Student: What is the target, and where does the binder sit?

Tutor: It is bacterial ClpS, the adapter protein of the ATP-dependent Clp protease. The binder, a nanobody, is modelled on a helical surface that mixes hydrophobic and acidic side chains. All the structures and binding changes here come from computation, not measurement.

Student: I number each chain sequentially, without an antibody scheme.

The target is: MSSCTSCEVKDQTNTAQLPEWGKRYKVILLNDDVTTMDFVVMILLDVFLKSFDDAVELMFQIHYEGMGIAGVYVKEIAEAKQEQVRQLAAAAGFPLRCTLMQE

The starting design is: EVQLVESGGGLVQAGGSLRLSCAASGFTSNNYTIYWYRQAPGKEREWVAAITSKGKTYYADSVKGRFTISRDNSKNTVYLQMNSLKPEDTAVYYCNVLTLDVDGNLHSYWGQGTQVTVSS

Co-folded model of the target and the binder:
Amino acid sequence: MSSCTSCEVKDQTNTAQLPEWGKRYKVILLNDDVTTMDFVVMILLDVFLKSFDDAVELMFQIHYEGMGIAGVYVKEIAEAKQEQVRQLAAAAGFPLRCTLMQE
Amino acid sequence: EVQLVESGGGLVQAGGSLRLSCAASGFTSNNYTIYWYRQAPGKEREWVAAITSKGKTYYADSVKGRFTISRDNSKNTVYLQMNSLKPEDTAVYYCNVLTLDVDGNLHSYWGQGTQVTVSS
């Protein structure tokens, strides 16, 4: 029972991927000089399901601070939100940027 | 039907004060945000101040400390108190309301604007 240590090591390296699917990512909206305030509020309502008051407050945070966290999700959901923002912004002709950052 | 009635504009000397009003009607709730924007001749419209349905206030850097926005929900009216006015504050001031309809769709309504002129 002394010679199969490399096989055990390979099997154990696969368990290091379990935290990956549980990791959470901040979905961050960045301010720019072209995207309108109303469009940002719409994104926060429709994509991130904020209440009206929270959407307006976060839009002003993005305006003043240059960025704001729109939500925190597991990786696959965060990526879907990022892509949804990209599609909506492109359709409306706005350069709104949306980035991900591990929590 | 949502309606916005602006008032209070006029001519004032530098250092003076004016109070603008925006009376809003036709909403089904008090869940709306009111913005003031302004547009000087030859310039793009710029945001000035906002007040949320919860009464939180926000100001552009160029007017902080001089302008105060407030609302009276019993009258559905928003005020912009403008103090220490400067010639660069000369513009048409617009009231703008952002709200949700019953289906959850976002709507933006604009007043016709009121002229503010600050002489040196």

Which residues meet at the outset?

Tutor: The binder's Tyr35, Trp47, Ala50 and Tyr58 surround target Phe60. Its Asn31 in CDR1 and Leu98, Leu100 and Leu106 in CDR3 gather around target Phe52. Polar binder side chains reach the target's Asp38, Asp53 and Glu57.

Student: Judge the variant with Y58F and L106T: does predicted binding drop?

Tutor: Yes, it drops sharply. Tyr58 in CDR2 lies against target Phe60 and Tyr64, and Leu106 covers target Val41, Met42, Leu45 and Phe52. Losing a hydroxyl at one and hydrophobic bulk at the other could each matter, but the variant has no reliable pose to examine.

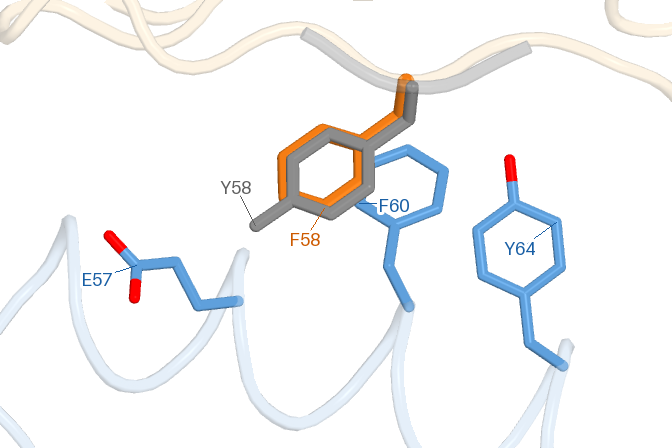
Y58F is shown near target Glu57, Phe60 and Tyr64, with the old side chain gray, the new one orange and target residues blue. In every panel, a dashed line is a polar contact in that particular model; the text goes by what most predictions agree on, which may be fewer bonds.

Student: Does T99F reduce predicted binding?

Tutor: No, it increases it, and this becomes the best design so far. Thr99 in CDR3 only grazes target Phe52, and Phe99 has no consistent target contact. Binder Ser53 also loses its hydrogen bond to target Asp53, and Leu106 leaves target Val41, so the contacts don't explain the gain.

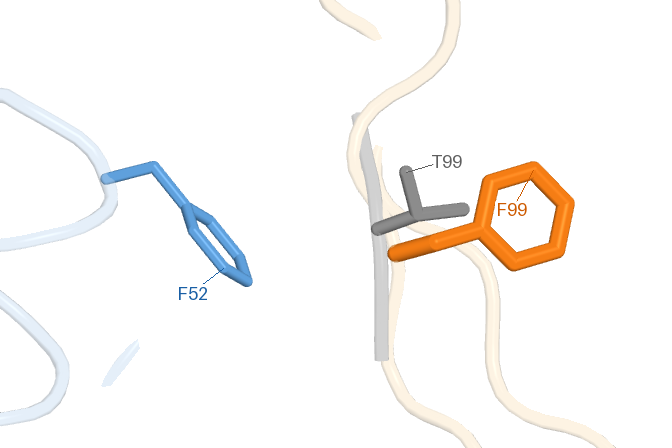
T99F is shown with target Phe52.

Student: Might Y58W with L98H be expected to bind more poorly?

Tutor: Yes, much poorer binding is expected. Trp58 still meets target Phe60 and Tyr64. His98 hydrogen-bonds to target Asp38 but gives up the leucine's contact with Val41. Elsewhere, some contacts form, while binder Asn31 leaves target Phe52 and Lys54 loses a salt bridge to target Asp53. Either the larger ring or the added polarity could be responsible.

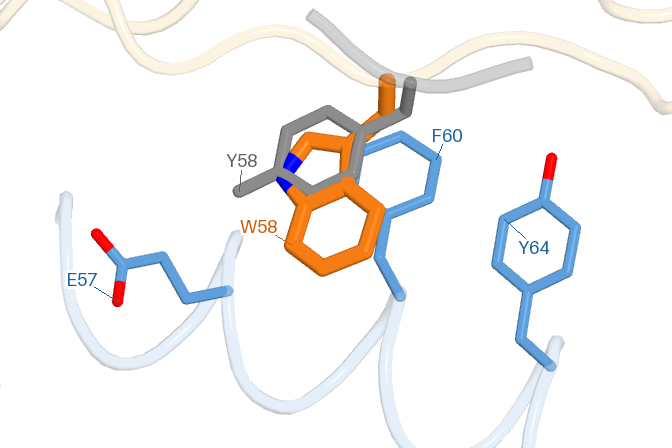
Y58W is shown among target Glu57, Phe60 and Tyr64.

Student: Do Y32S and L98M together strengthen binding?

Tutor: Yes, they are predicted to strengthen it, and both are carried forward. Position 32 in CDR1 only skims target Phe52, before and after. Met98 keeps the leucine's contacts with target Asp38, Val41 and Phe52, and binder Leu106 regains Val41. Flexible methionine may fit more easily, but I can't credit either replacement alone.

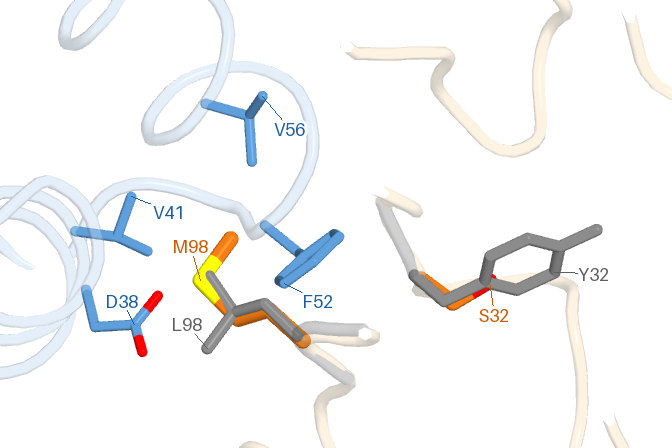
L98M and Y32S are shown with target Asp38, Val41, Phe52 and Val56.

Student: Summarise the binding consequence of Y59G.

Tutor: Essentially unaltered binding is predicted, so Tyr59 stays. This CDR2 residue hydrogen-bonds to target Tyr64 through its backbone, which glycine can do too. That probably explains the tolerance, although binder Tyr58 loses its contact with Tyr64.

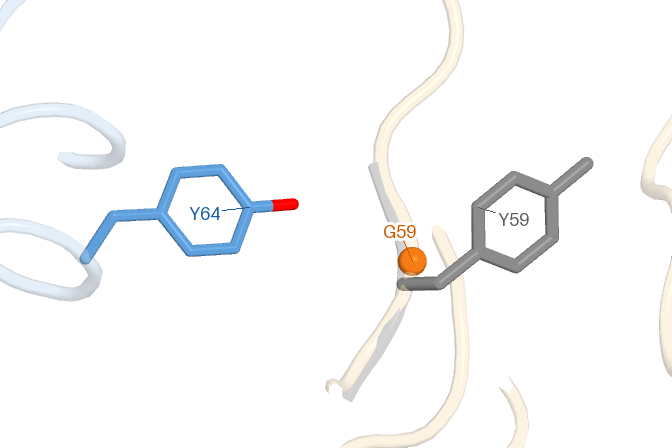
Y59G is shown beside target Tyr64.

Student: Judge the N31T variant: does binding drop?

Tutor: Yes, it drops in the prediction, so Asn31 remains. Asparagine rests against target Phe52, whereas threonine hardly reaches it. Threonine branches close to the backbone and may be the wrong shape here. A new contact between binder Lys54 and target Asp53 doesn't make up for it.

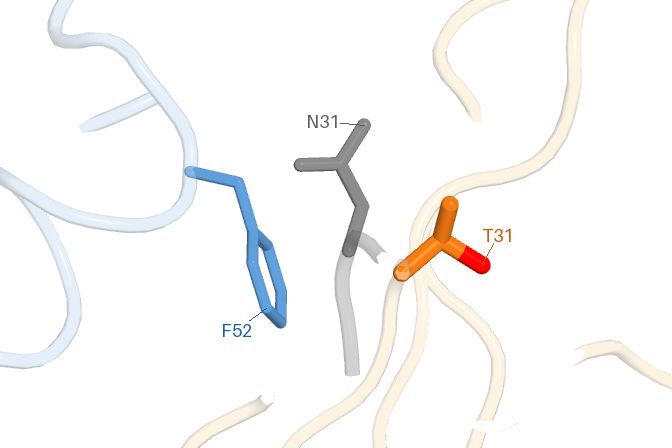
N31T is shown beside target Phe52.

Student: Does L100Q reduce binding?

Tutor: No, predicted binding increases, making this the best design so far. Leucine and glutamine both lie against target Phe52, and binder Lys54 gains contact with target Asp53. Glutamine can offer its methylene groups to a ring while leaving its amide in water, but the contacts give no clear reason for the improvement.

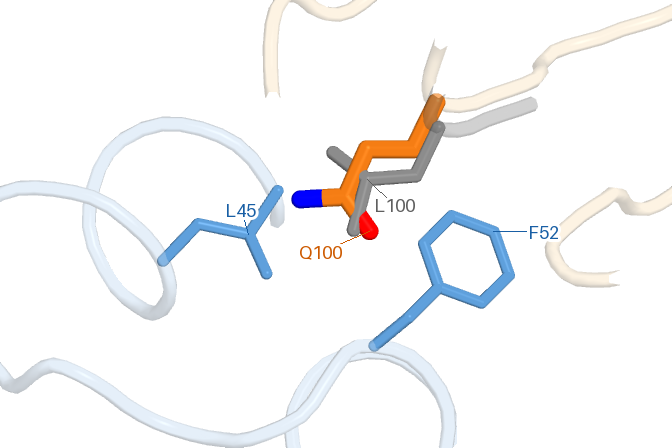
L100Q is shown with target Leu45 and Phe52.

Student: Might T33V be expected to bind more poorly?

Tutor: No, it should bind better, and it is carried forward. Thr33 in CDR1 only brushes target Phe52 and Val56, while Val33 settles against both. Valine has nearly the same shape, with a methyl in place of the hydroxyl, which plausibly suits these hydrophobic neighbours. Binder Tyr35 also gains a hydrogen bond to target Asp38.

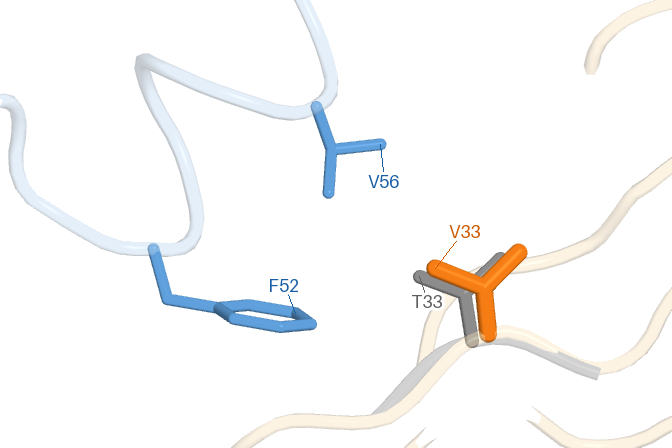
T33V is shown with target Phe52 and Val56.

Student: Does N31V strengthen binding?

Tutor: No, predicted binding gets much weaker. Valine keeps the contact with target Phe52, and binder Tyr35 picks up target Met59. However, Val33 loses target Val56, and Tyr35 loses its hydrogen bond to Asp38. Valine branches as threonine does, so I suspect that shape sits badly at position 31 and can unsettle the neighbouring contacts.

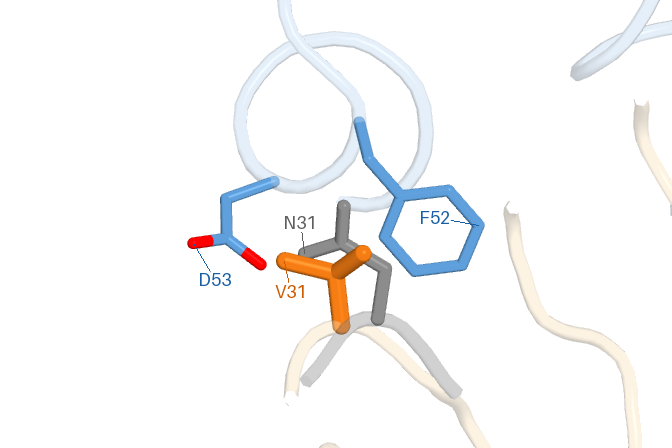
N31V is shown with target Phe52 and Asp53.

Student: Summarise the binding consequence of Y58F with L106F.

Tutor: Greatly reduced binding is predicted. Phe106 covers target Val41, Met42 and Leu45, just as leucine does. Phe58 keeps target Phe60 but trades Tyr64 for Glu57, which binder Lys56 also comes to lie against. The missing hydroxyl may let the ring shift, though this pair doesn't isolate that effect.

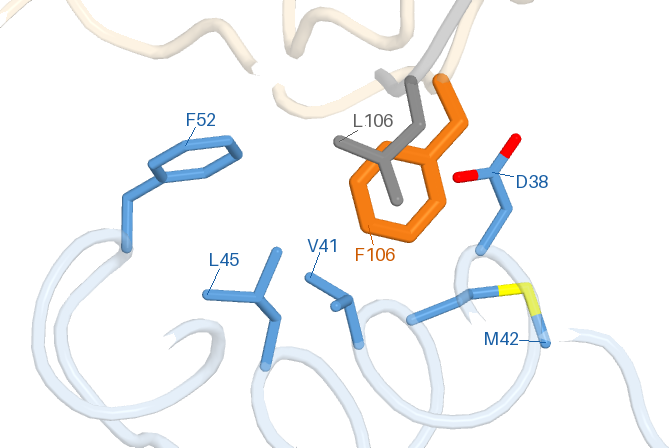
L106F is shown among target Asp38, Val41, Met42, Leu45 and Phe52.

Student: Judge the Q100L variant: does binding drop?

Tutor: No, it holds steady in the prediction, and Gln100 stays. Both side chains touch target Phe52. This reverses an earlier favorable replacement at no clear cost, so glutamine's advantage may be modest or depend on its surroundings, which now include binder Val33.

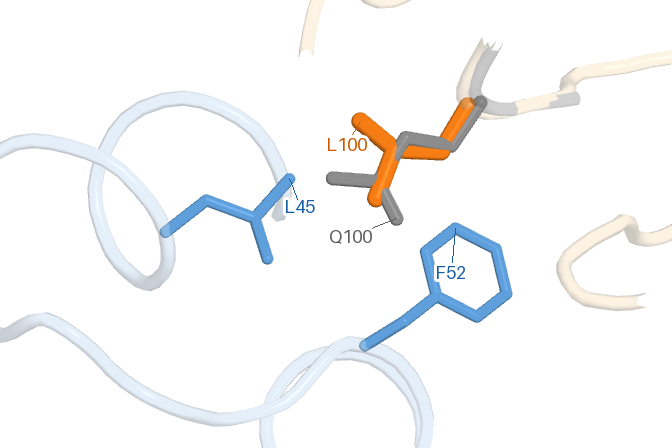
Q100L is shown with target Leu45 and Phe52.

Student: Does A50L reduce binding?

Tutor: Yes, it is predicted to reduce it greatly. Ala50 in CDR2 puts its methyl directly against target Phe60. With leucine no dependable pose emerges, so I can only infer that the larger side chain crowds the space that ring needs.

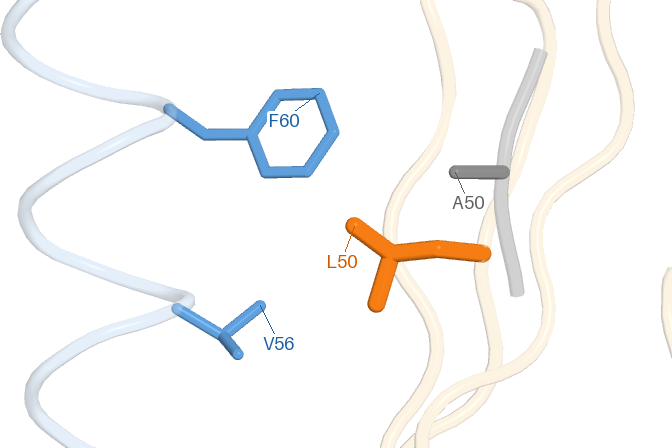
A50L is shown with target Val56 and Phe60.

Student: Might M98L with Q100R be expected to bind more poorly?

Tutor: No, binding should be similar, and neither is kept. Leu98 meets target Asp38, Val41 and Phe52, as methionine does. Arg100 keeps target Phe52 and extends to Leu45, while binder Leu106 loses target Val41. Both positions appear to allow some variety, although opposing effects could be cancelling.

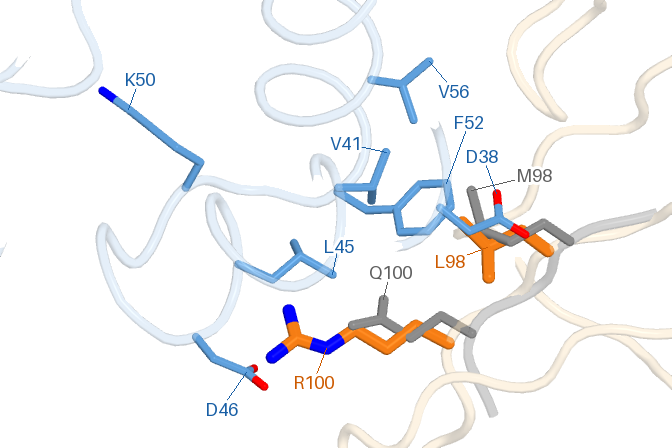
M98L and Q100R are shown with target Asp38, Val41, Leu45, Asp46, Lys50, Phe52 and Val56.

Student: Does S32A strengthen binding?

Tutor: No, predicted binding stays about the same, so Ser32 remains. Serine and alanine each make only glancing contact with target Phe52, which suggests the hydroxyl contributes little.

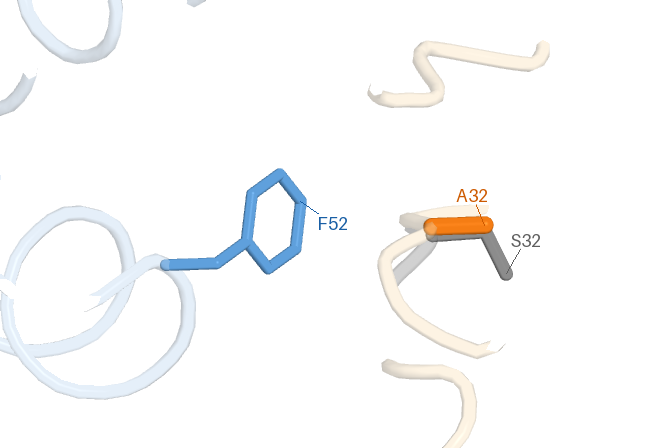
S32A is shown near target Phe52.

Student: Summarise the binding consequence of N96H with L106F.

Tutor: Little change is expected, and neither is adopted. Asn96 in CDR3 scarcely reaches target Asp38, whereas His96 hydrogen-bonds to it. Phe106 keeps target Met42 and Leu45 but loses Val41. Binder Met98 adds Met42, and Tyr58 adds target Val56 and Glu57. Phe106 is tolerated here, which points toward Y58F in the earlier pair, unless His96 is masking a cost.

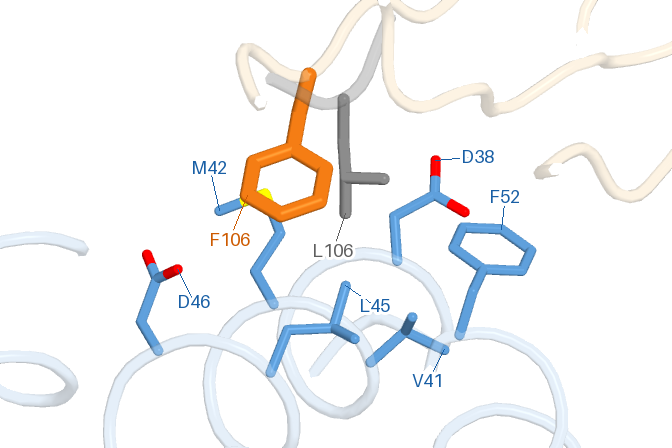
L106F is shown with target Asp38, Val41, Met42, Leu45, Asp46 and Phe52.

Student: Judge the S32E variant: does binding drop?

Tutor: No, it is predicted to hold steady, and Ser32 again stays. Glutamate, like serine, only skims target Phe52. Tolerance of a longer, charged side chain suggests that this position is peripheral to the interface.

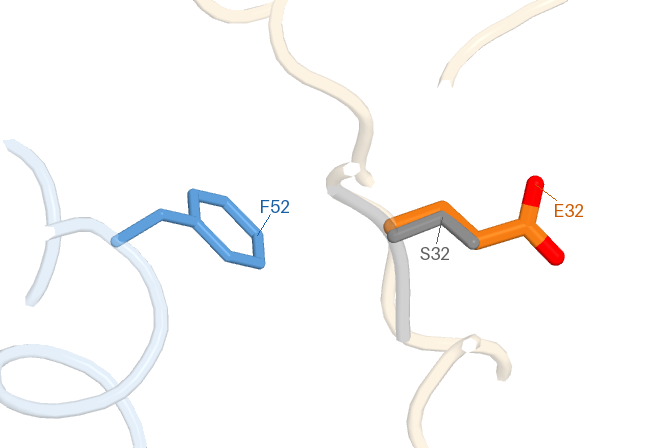
S32E is shown near target Phe52.

Student: Does Y58L reduce binding?

Tutor: Yes, it reduces predicted binding sharply. Leucine still touches target Phe60 and Tyr64, but Trp47 in the binder's framework loses both. Tyrosine's flat ring may hold this aromatic cluster together. The phenylalanine and tryptophan variants also fare badly, though they carry second replacements, so its exact size and hydroxyl may matter too.

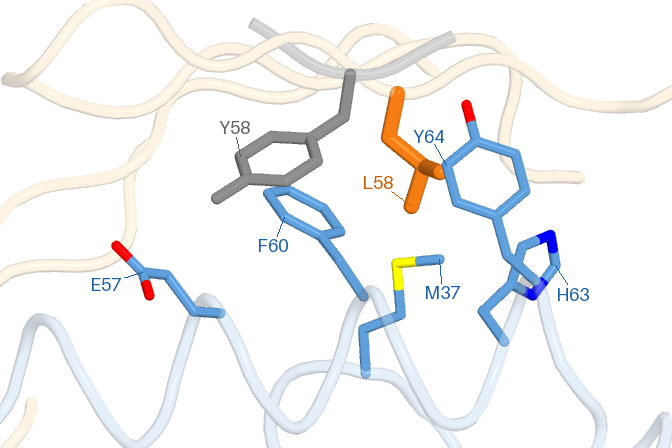
Y58L is shown among target Met37, Glu57, Phe60, His63 and Tyr64.

Student: Which design is best overall?

Tutor: The one carrying Y32S, T33V, L98M, T99F and L100Q. It is predicted to bind far better than the starting design, with a confidently modelled interface.

Its sequence is: EVQLVESGGGLVQAGGSLRLSCAASGFTSNNSVIYWYRQAPGKEREWVAAITSKGKTYYADSVKGRFTISRDNSKNTVYLQMNSLKPEDTAVYYCNVMFQDVDGNLHSYWGQGTQVTVSS

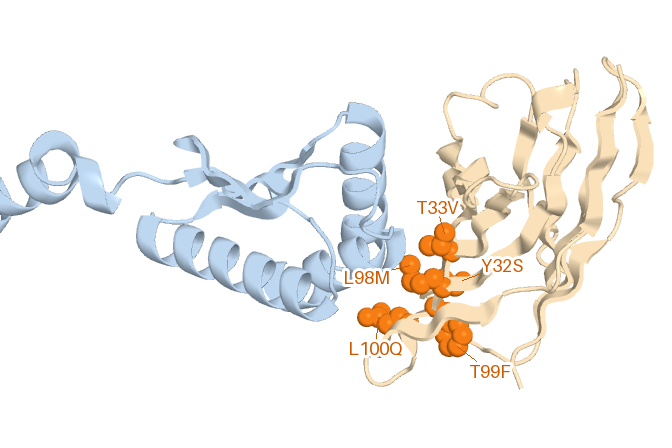
The final complex is shown with the target pale blue, the binder pale orange and the side chains that differ from the start as orange spheres.

Student: What does this target want from a binder?

Tutor: The predictions favor close fit around two target rings. At Phe60 and nearby Tyr64, they favor binder Trp47, a small Ala50 and tyrosine at 58. At Phe52 and Val56, they favor a compact hydrophobic Val33, with Asn31 also against Phe52. Methionine or leucine at 98 and leucine at 106 cover the patch around target Val41, Met42 and Leu45. Phe99 is favored for reasons the contacts don't reveal.

The best model also pairs binder Tyr35 with target Asp38, Lys54 with Asp53 and Lys56 with Glu57, although no variant tests those side chains directly. Binder positions 32, 59 and 100 look more forgiving. The predictions argue against extra bulk at 50, threonine or valine at 31, and replacing Tyr58, and they call for caution with polar side chains at 98 and 106.